# Reading a minibinder's interface with a hemerythrin domain

The target, a hemerythrin domain-containing protein from Betaproteobacteria: MKRSFPLIQLSREHHTALVLAKRAGTCVGDAAASAALLSRINSEYAPDLLAHFATEERELPGVVAPIAPSLILRLFNEHSQLRAFLARIHAGDVTALQPFGELLAAHVRFEERELFPCFETTSNN

The starting design, a 91-residue minibinder: MLSKELRKELEEFFDFIAAMILKQIKLARQIISLAEQIRRRIEAGDDDDKIERSLRLLSAFIESYETQARSFPKIFISQIRKLIRKIKKQQ

A model of the two together, with the target as the first chain:
Amino acid sequence: MKRSFPLIQLSREHHTALVLAKRAGTCVGDAAASAALLSRINSEYAPDLLAHFATEERELPGVVAPIAPSLILRLFNEHSQLRAFLARIHAGDVTALQPFGELLAAHVRFEERELFPCFETTSNN
Amino acid sequence: MLSKELRKELEEFFDFIAAMILKQIKLARQIISLAEQIRRRIEAGDDDDKIERSLRLLSAFIESYETQARSFPKIFISQIRKLIRKIKKQQ
């Protein structure tokens, strides 16, 4: 998938997010793997992911909301849910890992399949 | 004497404003909750590393709040201006 220059870095970060989402799903029922992943999310992944959300919330709504406000509402709704999961993970709640991973993967797919194409079409016109 | 189409567009816009503002309110509540959690960790004597990590998370949430505060009014005002132009065209 090729992106315009404003979205290239965001799409690269999505690859890391999908790997994380897969790991969150595969550690179900493995207490040691779950604890290790939770610690790694808190120390490594969460700051980058929150910065990623902030970039999208800064750059996308001005272009997309005038023509497709429902996509922007979904962006902010899913970011709100993902931030709530990250807060639970920060508090040590390993039971948040599976639903976090499921939503993160679905969210990346939404952005790549629906939101980013809308942004590119509107920006190039 | 708004048309049905324009009335529906206005109603959807008002719903959009409410939904977006409610998300920002939730983020503000998360900031308050995280700050209180950090206070309790300090009182409990948690490691300096854990406190620093919590403060970095709090900073990231506050930066998200600032981003929304800068962007939401621009989106709302821009759409209001478009709707006003549509109302004037019906006159």

The site is a largely helical face of the target. The binder's first helix lies along target residues P69 to R83, while its second reaches L50, E57, R58, P61 and H90 and also meets F76 and R83.

Every structure and effect on binding here is a prediction model's estimate, and none has been measured. Each variant makes substitutions in the template, the best design so far.

## 1. S71R and I75F

Binder S71 grazes target E57, and binder I75 rests on target P61. What is the verdict on S71R with I75F?

Unfavorable: predicted binding is weaker. R71 hydrogen-bonds to the backbone of target R58, and F75 trades P61 for target G62, A65 and P66. Elsewhere, contacts both form and break, with binder T67 leaving target E57. The larger side chains may fit this end of the helix less well.

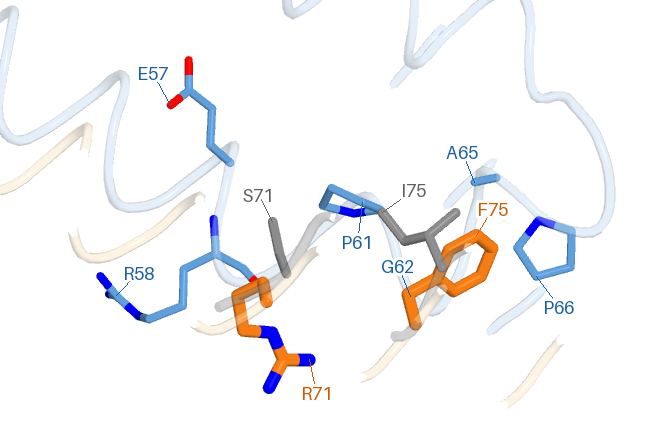
S71R and I75F beside target E57, R58, P61, G62, A65 and P66, with old side chains in gray, new ones in orange and target residues in blue. Here and below, any dashes link polar atoms that lie close in one sampled model; the discussion ignores those that don't recur across predictions.

## 2. S71K and F72Y

Next to the lightly engaged S71, binder F72 packs against target F76. Are S71K and F72Y expected to increase affinity?

No, a large decrease is expected, and the model finds no reliable placement for the binder. Lysine puts a positive charge near target R58, and tyrosine brings a hydroxyl to a nonpolar contact. Either could be costly.

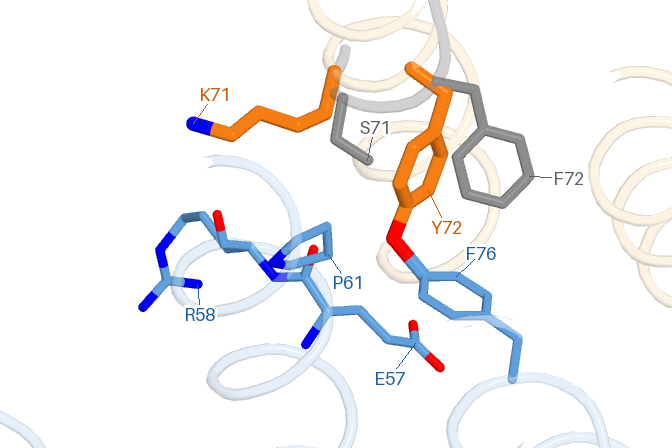
S71K and F72Y with target E57, R58, P61 and F76.

## 3. L27R and F61L

Binder L27 and F61 both lean on target R83, and F61 also meets target L50. True or false: L27R with F61L weakens predicted binding?

True, and by a wide margin, leaving no trustworthy model of the complex. An arginine might repel target R83, while leucine lacks the flat ring that can lie against an arginine side chain.

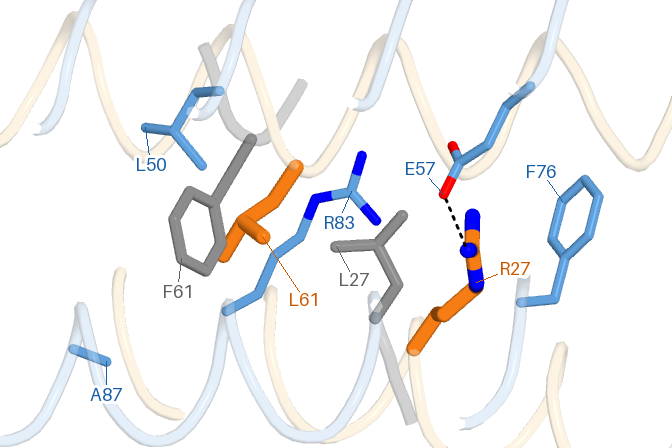
L27R and F61L with target L50, E57, F76, R83 and A87.

## 4. K26R and A60V

Binder K26 only brushes target S80, and binder A60 sits against target L50. Does predicted binding rise after K26R and A60V?

No, it falls. R26 gains a hydrogen bond to S80 and V60 stays on L50, while binder A19 slips off target L73. These contacts do not clearly explain the decline, though valine's branching close to the backbone is generally less comfortable in a helix.

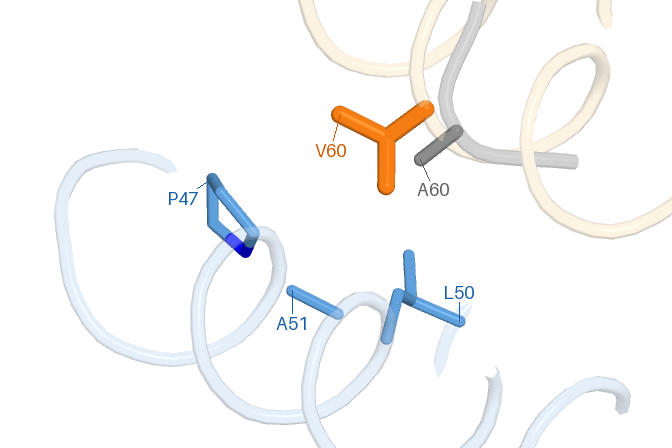
A60V with target P47, L50 and A51.

## 5. F16Y and L34A

Binder F16 covers target P69 and L73, and binder L34 just reaches target H90. How do F16Y and L34A fare?

Unfavorably: the model predicts weaker binding. Y16 keeps its partners and hydrogen-bonds to the P69 backbone, while A34 has no lasting contact. Despite gains elsewhere, binder L27 loses target R83, binder F61 loses target L50, and binder R53 loses target S43. That lost packing may outweigh the new bonds.

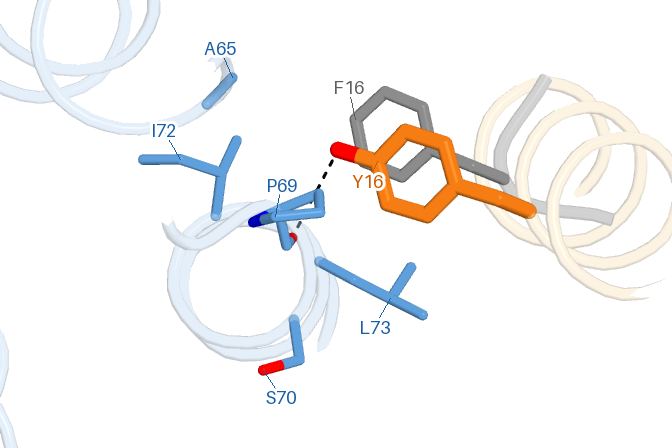
F16Y with target A65, P69, S70, I72 and L73.

## 6. M20L and L57S

Binder M20 spans target I72, L73 and F76, and binder L57 lies on target H90. Should M20L and L57S increase affinity?

No, a decrease is expected. L20 retains only F76, and S57 merely skims target L50. Binder L34 and Q37 take up contact with H90, apparently without making up the difference. Both shorter side chains probably leave nonpolar surface less well covered.

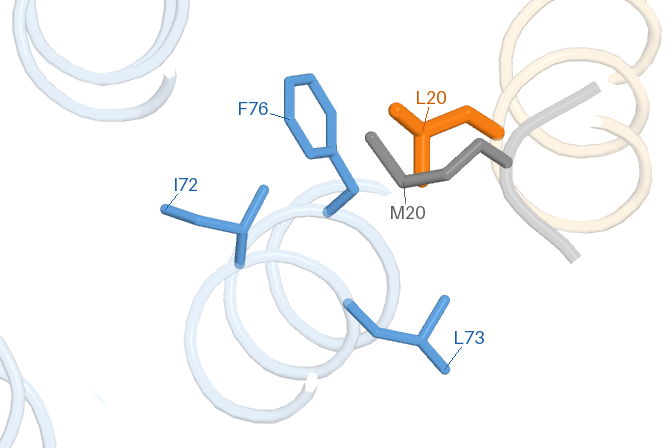
M20L with target I72, L73 and F76.

## 7. A60Q and S64N

Binder A60 contacts target L50, while binder S64 sits at the fringe of target L50, E57 and R83. True or false: A60Q with S64N makes a weaker binder in the model?

False: predicted binding becomes much stronger, and this variant is the new template. Q60 extends over target P47 as well as L50. N64 hydrogen-bonds to both the L50 backbone and R83. Asparagine's amide can donate and accept hydrogen bonds, so it plausibly bridges a gap that serine cannot, although the gain belongs to the pair.

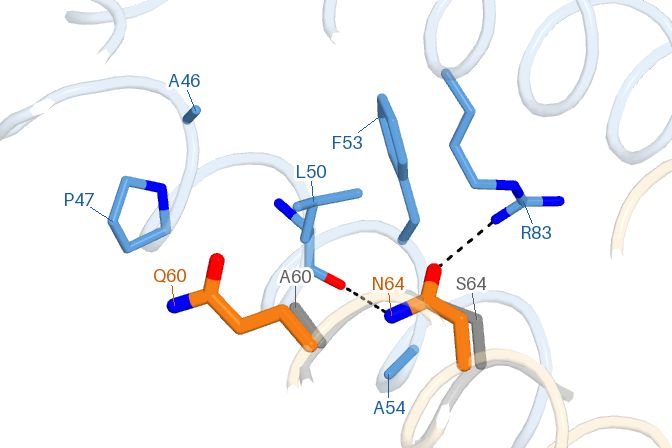
A60Q and S64N with target A46, P47, L50, F53, A54 and R83.

## 8. L34E and Q68T

Binder L34 lightly touches target H90. Binder Q68 hydrogen-bonds to target E57 and packs against target F76. Does computed binding rise with L34E and Q68T?

No, it drops steeply, and the binder's position becomes uncertain. Threonine is probably too short to do both of glutamine's jobs. Replacing leucine with a charged residue could also disturb the binder's own packing.

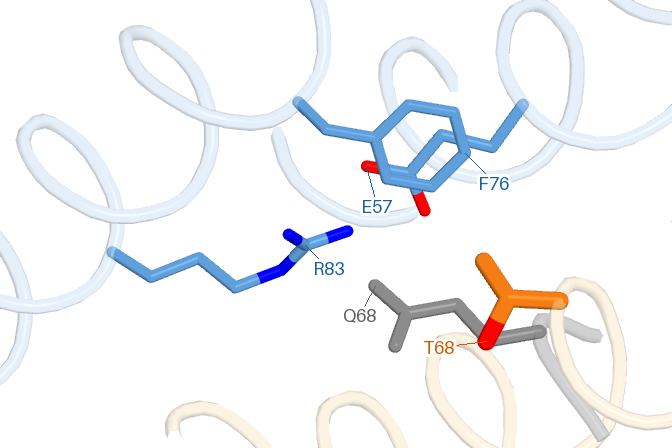
Q68T with target E57, F76 and R83.

## 9. F16M and K23D

In this template, binder F16 meets target P69, I72 and L73, and binder K23 lies against target N77 and hydrogen-bonds to it. What is the verdict on F16M with K23D?

Unfavorable: weaker binding is predicted. M16 holds only L73, and D23 hardly reaches target F76, N77 or S80. Binder M20 also loses target I72, and binder Q68 loses F76. Both replacements seem to offer too little nonpolar surface to this patch.

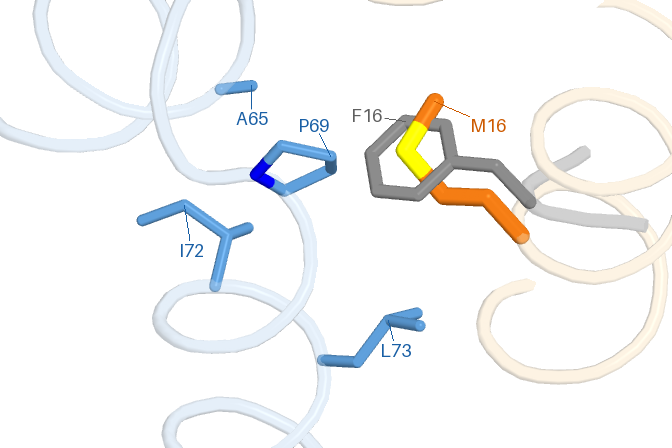
F16M with target A65, P69, I72 and L73.

## 10. Q60L and F61Y

Binder Q60 lies across target P47 and L50, and binder F61 across target L50 and R83. Are Q60L and F61Y expected to increase affinity?

No real change is expected, so the template stays. Both new residues preserve the packing, and Y61 adds hydrogen bonds to the backbone of target R83 and A87. Those bonds may only repay the cost of taking the hydroxyl out of water, or the substitutions may offset each other.

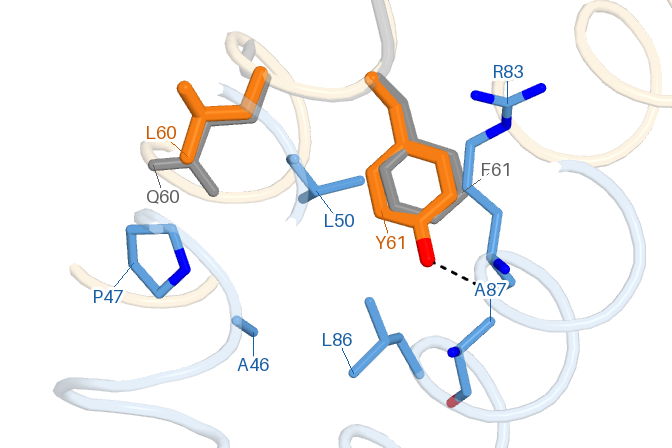
Q60L and F61Y with target A46, P47, L50, R83, L86 and A87.

## 11. Q60F and F61M

The same binder residues flank target L50, with Q60 also on target P47 and F61 on target R83. True or false: Q60F with F61M weakens predicted binding?

True, severely, and no convincing complex emerges. A rigid ring may be too bulky at 60. Methionine also removes the ring at 61, as leucine does in variant 3, which hints that this position needs an aromatic residue.

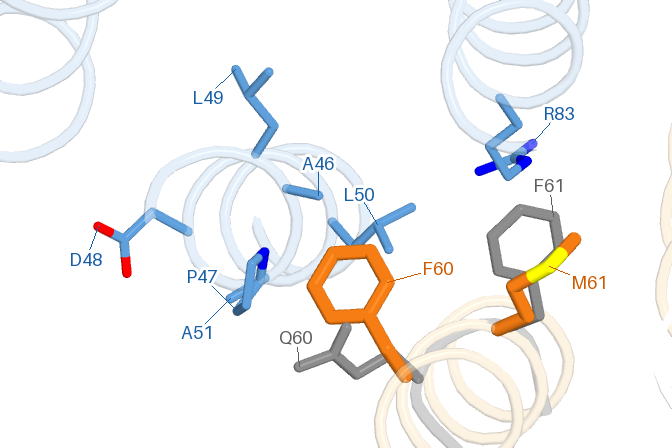
Q60F and F61M laid onto the template's pose, with target A46 through A51 and R83.

## 12. L57F and S71T

Binder L57 rests on target H90, and binder S71 now hydrogen-bonds to the backbone of target E57. Does predicted binding rise after L57F and S71T?

Yes, it rises, and both substitutions enter the template. F57 keeps H90 and also reaches target L50, L86 and A87. T71 makes only glancing contact, without the backbone bond, and binder S54 loses its hydrogen bond to H90. The ring filling a largely nonpolar hollow is the likelier source of the gain, though it is not tested alone.

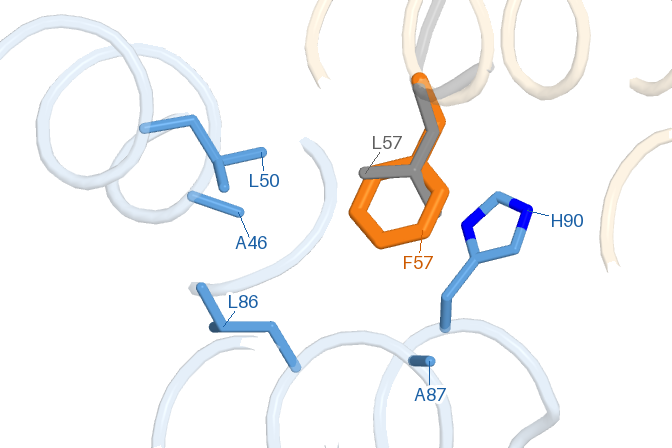
L57F with target A46, L50, L86, A87 and H90.

## 13. L27Q and F57K

Binder L27 packs against target R83, and binder F57 sits among target L50, L86, A87 and H90. How do L27Q and F57K fare?

Very unfavorably: predicted binding is far weaker, with no dependable placement. Lysine would bring a charge into the nonpolar hollow, and glutamine makes the contact with R83 more polar. As in variant 3, the cost of losing L27 cannot be separated from that of the accompanying substitution.

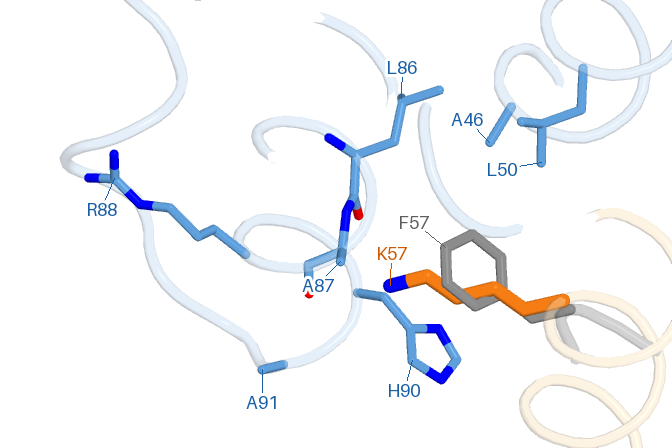
F57K laid onto the template's pose, with target A46, L50, L86, A87, R88, H90 and A91.

## 14. F16Q and A19V

Binder F16 covers target P69, I72 and L73, while binder A19 only grazes L73. Should F16Q and A19V increase affinity?

No, a large decrease is expected. Q16 keeps only L73, V19 makes no stable contact, and the binder shifts. Its second helix finds new contacts, but binder M20 leaves target I72 and F76, and binder L27 leaves target R83. The phenyl ring probably helps seat the first helix.

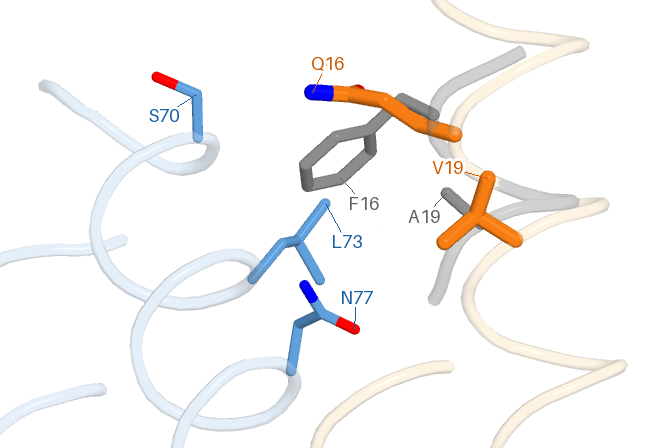
F16Q and A19V with target S70, L73 and N77, showing the template laid onto the variant's pose.

## 15. K23L and I75V

Binder K23 packs against and hydrogen-bonds to target N77, and binder I75 touches target P61. True or false: K23L with I75V makes a weaker binder in the model?

False: predicted binding strengthens, and this becomes the template. L23 gives up the hydrogen bond but packs against both target F76 and N77. V75 stays on P61, and binder A19 regains target L73. Extending the nonpolar contact around F76 plausibly helps, which also fits aspartate's poor showing in variant 9.

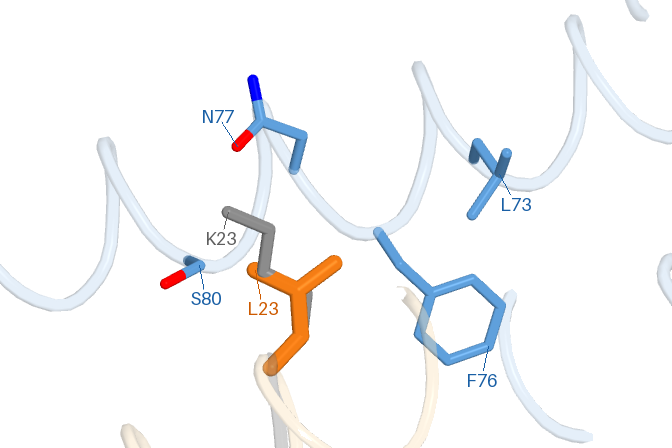
K23L with target L73, F76, N77 and S80.

## 16. I17Q and T67V

Binder I17 has no persistent target contact, and binder T67 lies against target A54, E57 and R58. Does computed binding rise with I17Q and T67V?

No, it stays about level, and the template is kept. Q17 remains off the interface, while V67 holds E57 and R58 but loses A54. Valine resembles threonine in shape, so shape may matter more here than the hydroxyl.

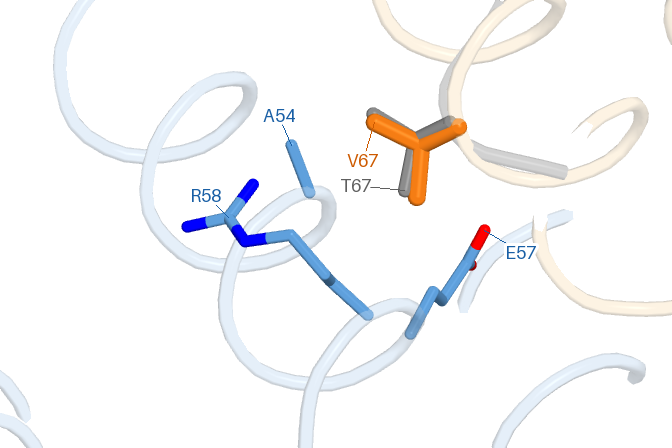
T67V with target A54, E57 and R58.

## What this target wants

The best design is variant 15, carrying K23L, L57F, A60Q, S64N, S71T and I75V. Its interface is modelled with confidence, and it is predicted to bind far better than the starting design.

Its sequence: MLSKELRKELEEFFDFIAAMILLQIKLARQIISLAEQIRRRIEAGDDDDKIERSLRFLSQFIENYETQARTFPKVFISQIRKLIRKIKKQQ

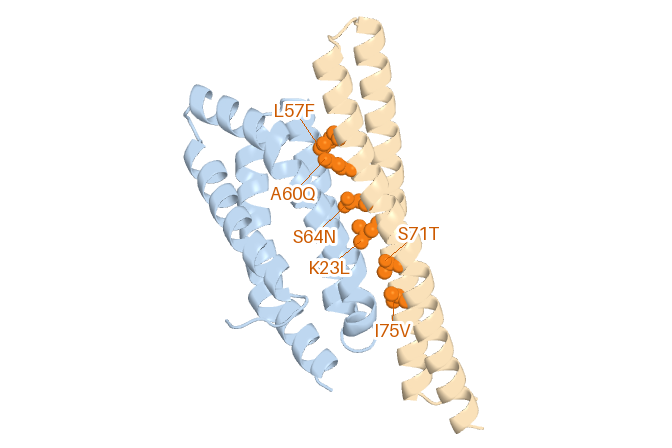
The final complex, with the target in pale blue, the binder in pale orange and side chains that differ from the start as orange spheres.

Substitutions come in pairs throughout, so each preference is an inference. On the binder's first helix, the predictions favor a nonpolar stripe: F16 and M20 over target I72 and L73, L23 against target F76 and N77, and L27 on target R83.

On the second helix, they favor aromatic rings at binder 57, in the hollow beside target H90, and at 61, against target L50 and R83. Binder 60 suits a medium-sized residue such as glutamine or leucine. Amides suit 64, linking the target's L50 backbone to R83, and 68, reaching target E57. Binder F72 supports the packing on target F76, with compact residues at 67, 71 and 75 along target E57, R58 and P61.

The predictions discourage replacing the phenylalanine at binder 16, removing the ring at 61, making 27 or 57 polar, and placing long cationic side chains at 71 or bulky rings at 60 or 75. They also give little reason to add a hydrogen bond at the expense of nonpolar packing.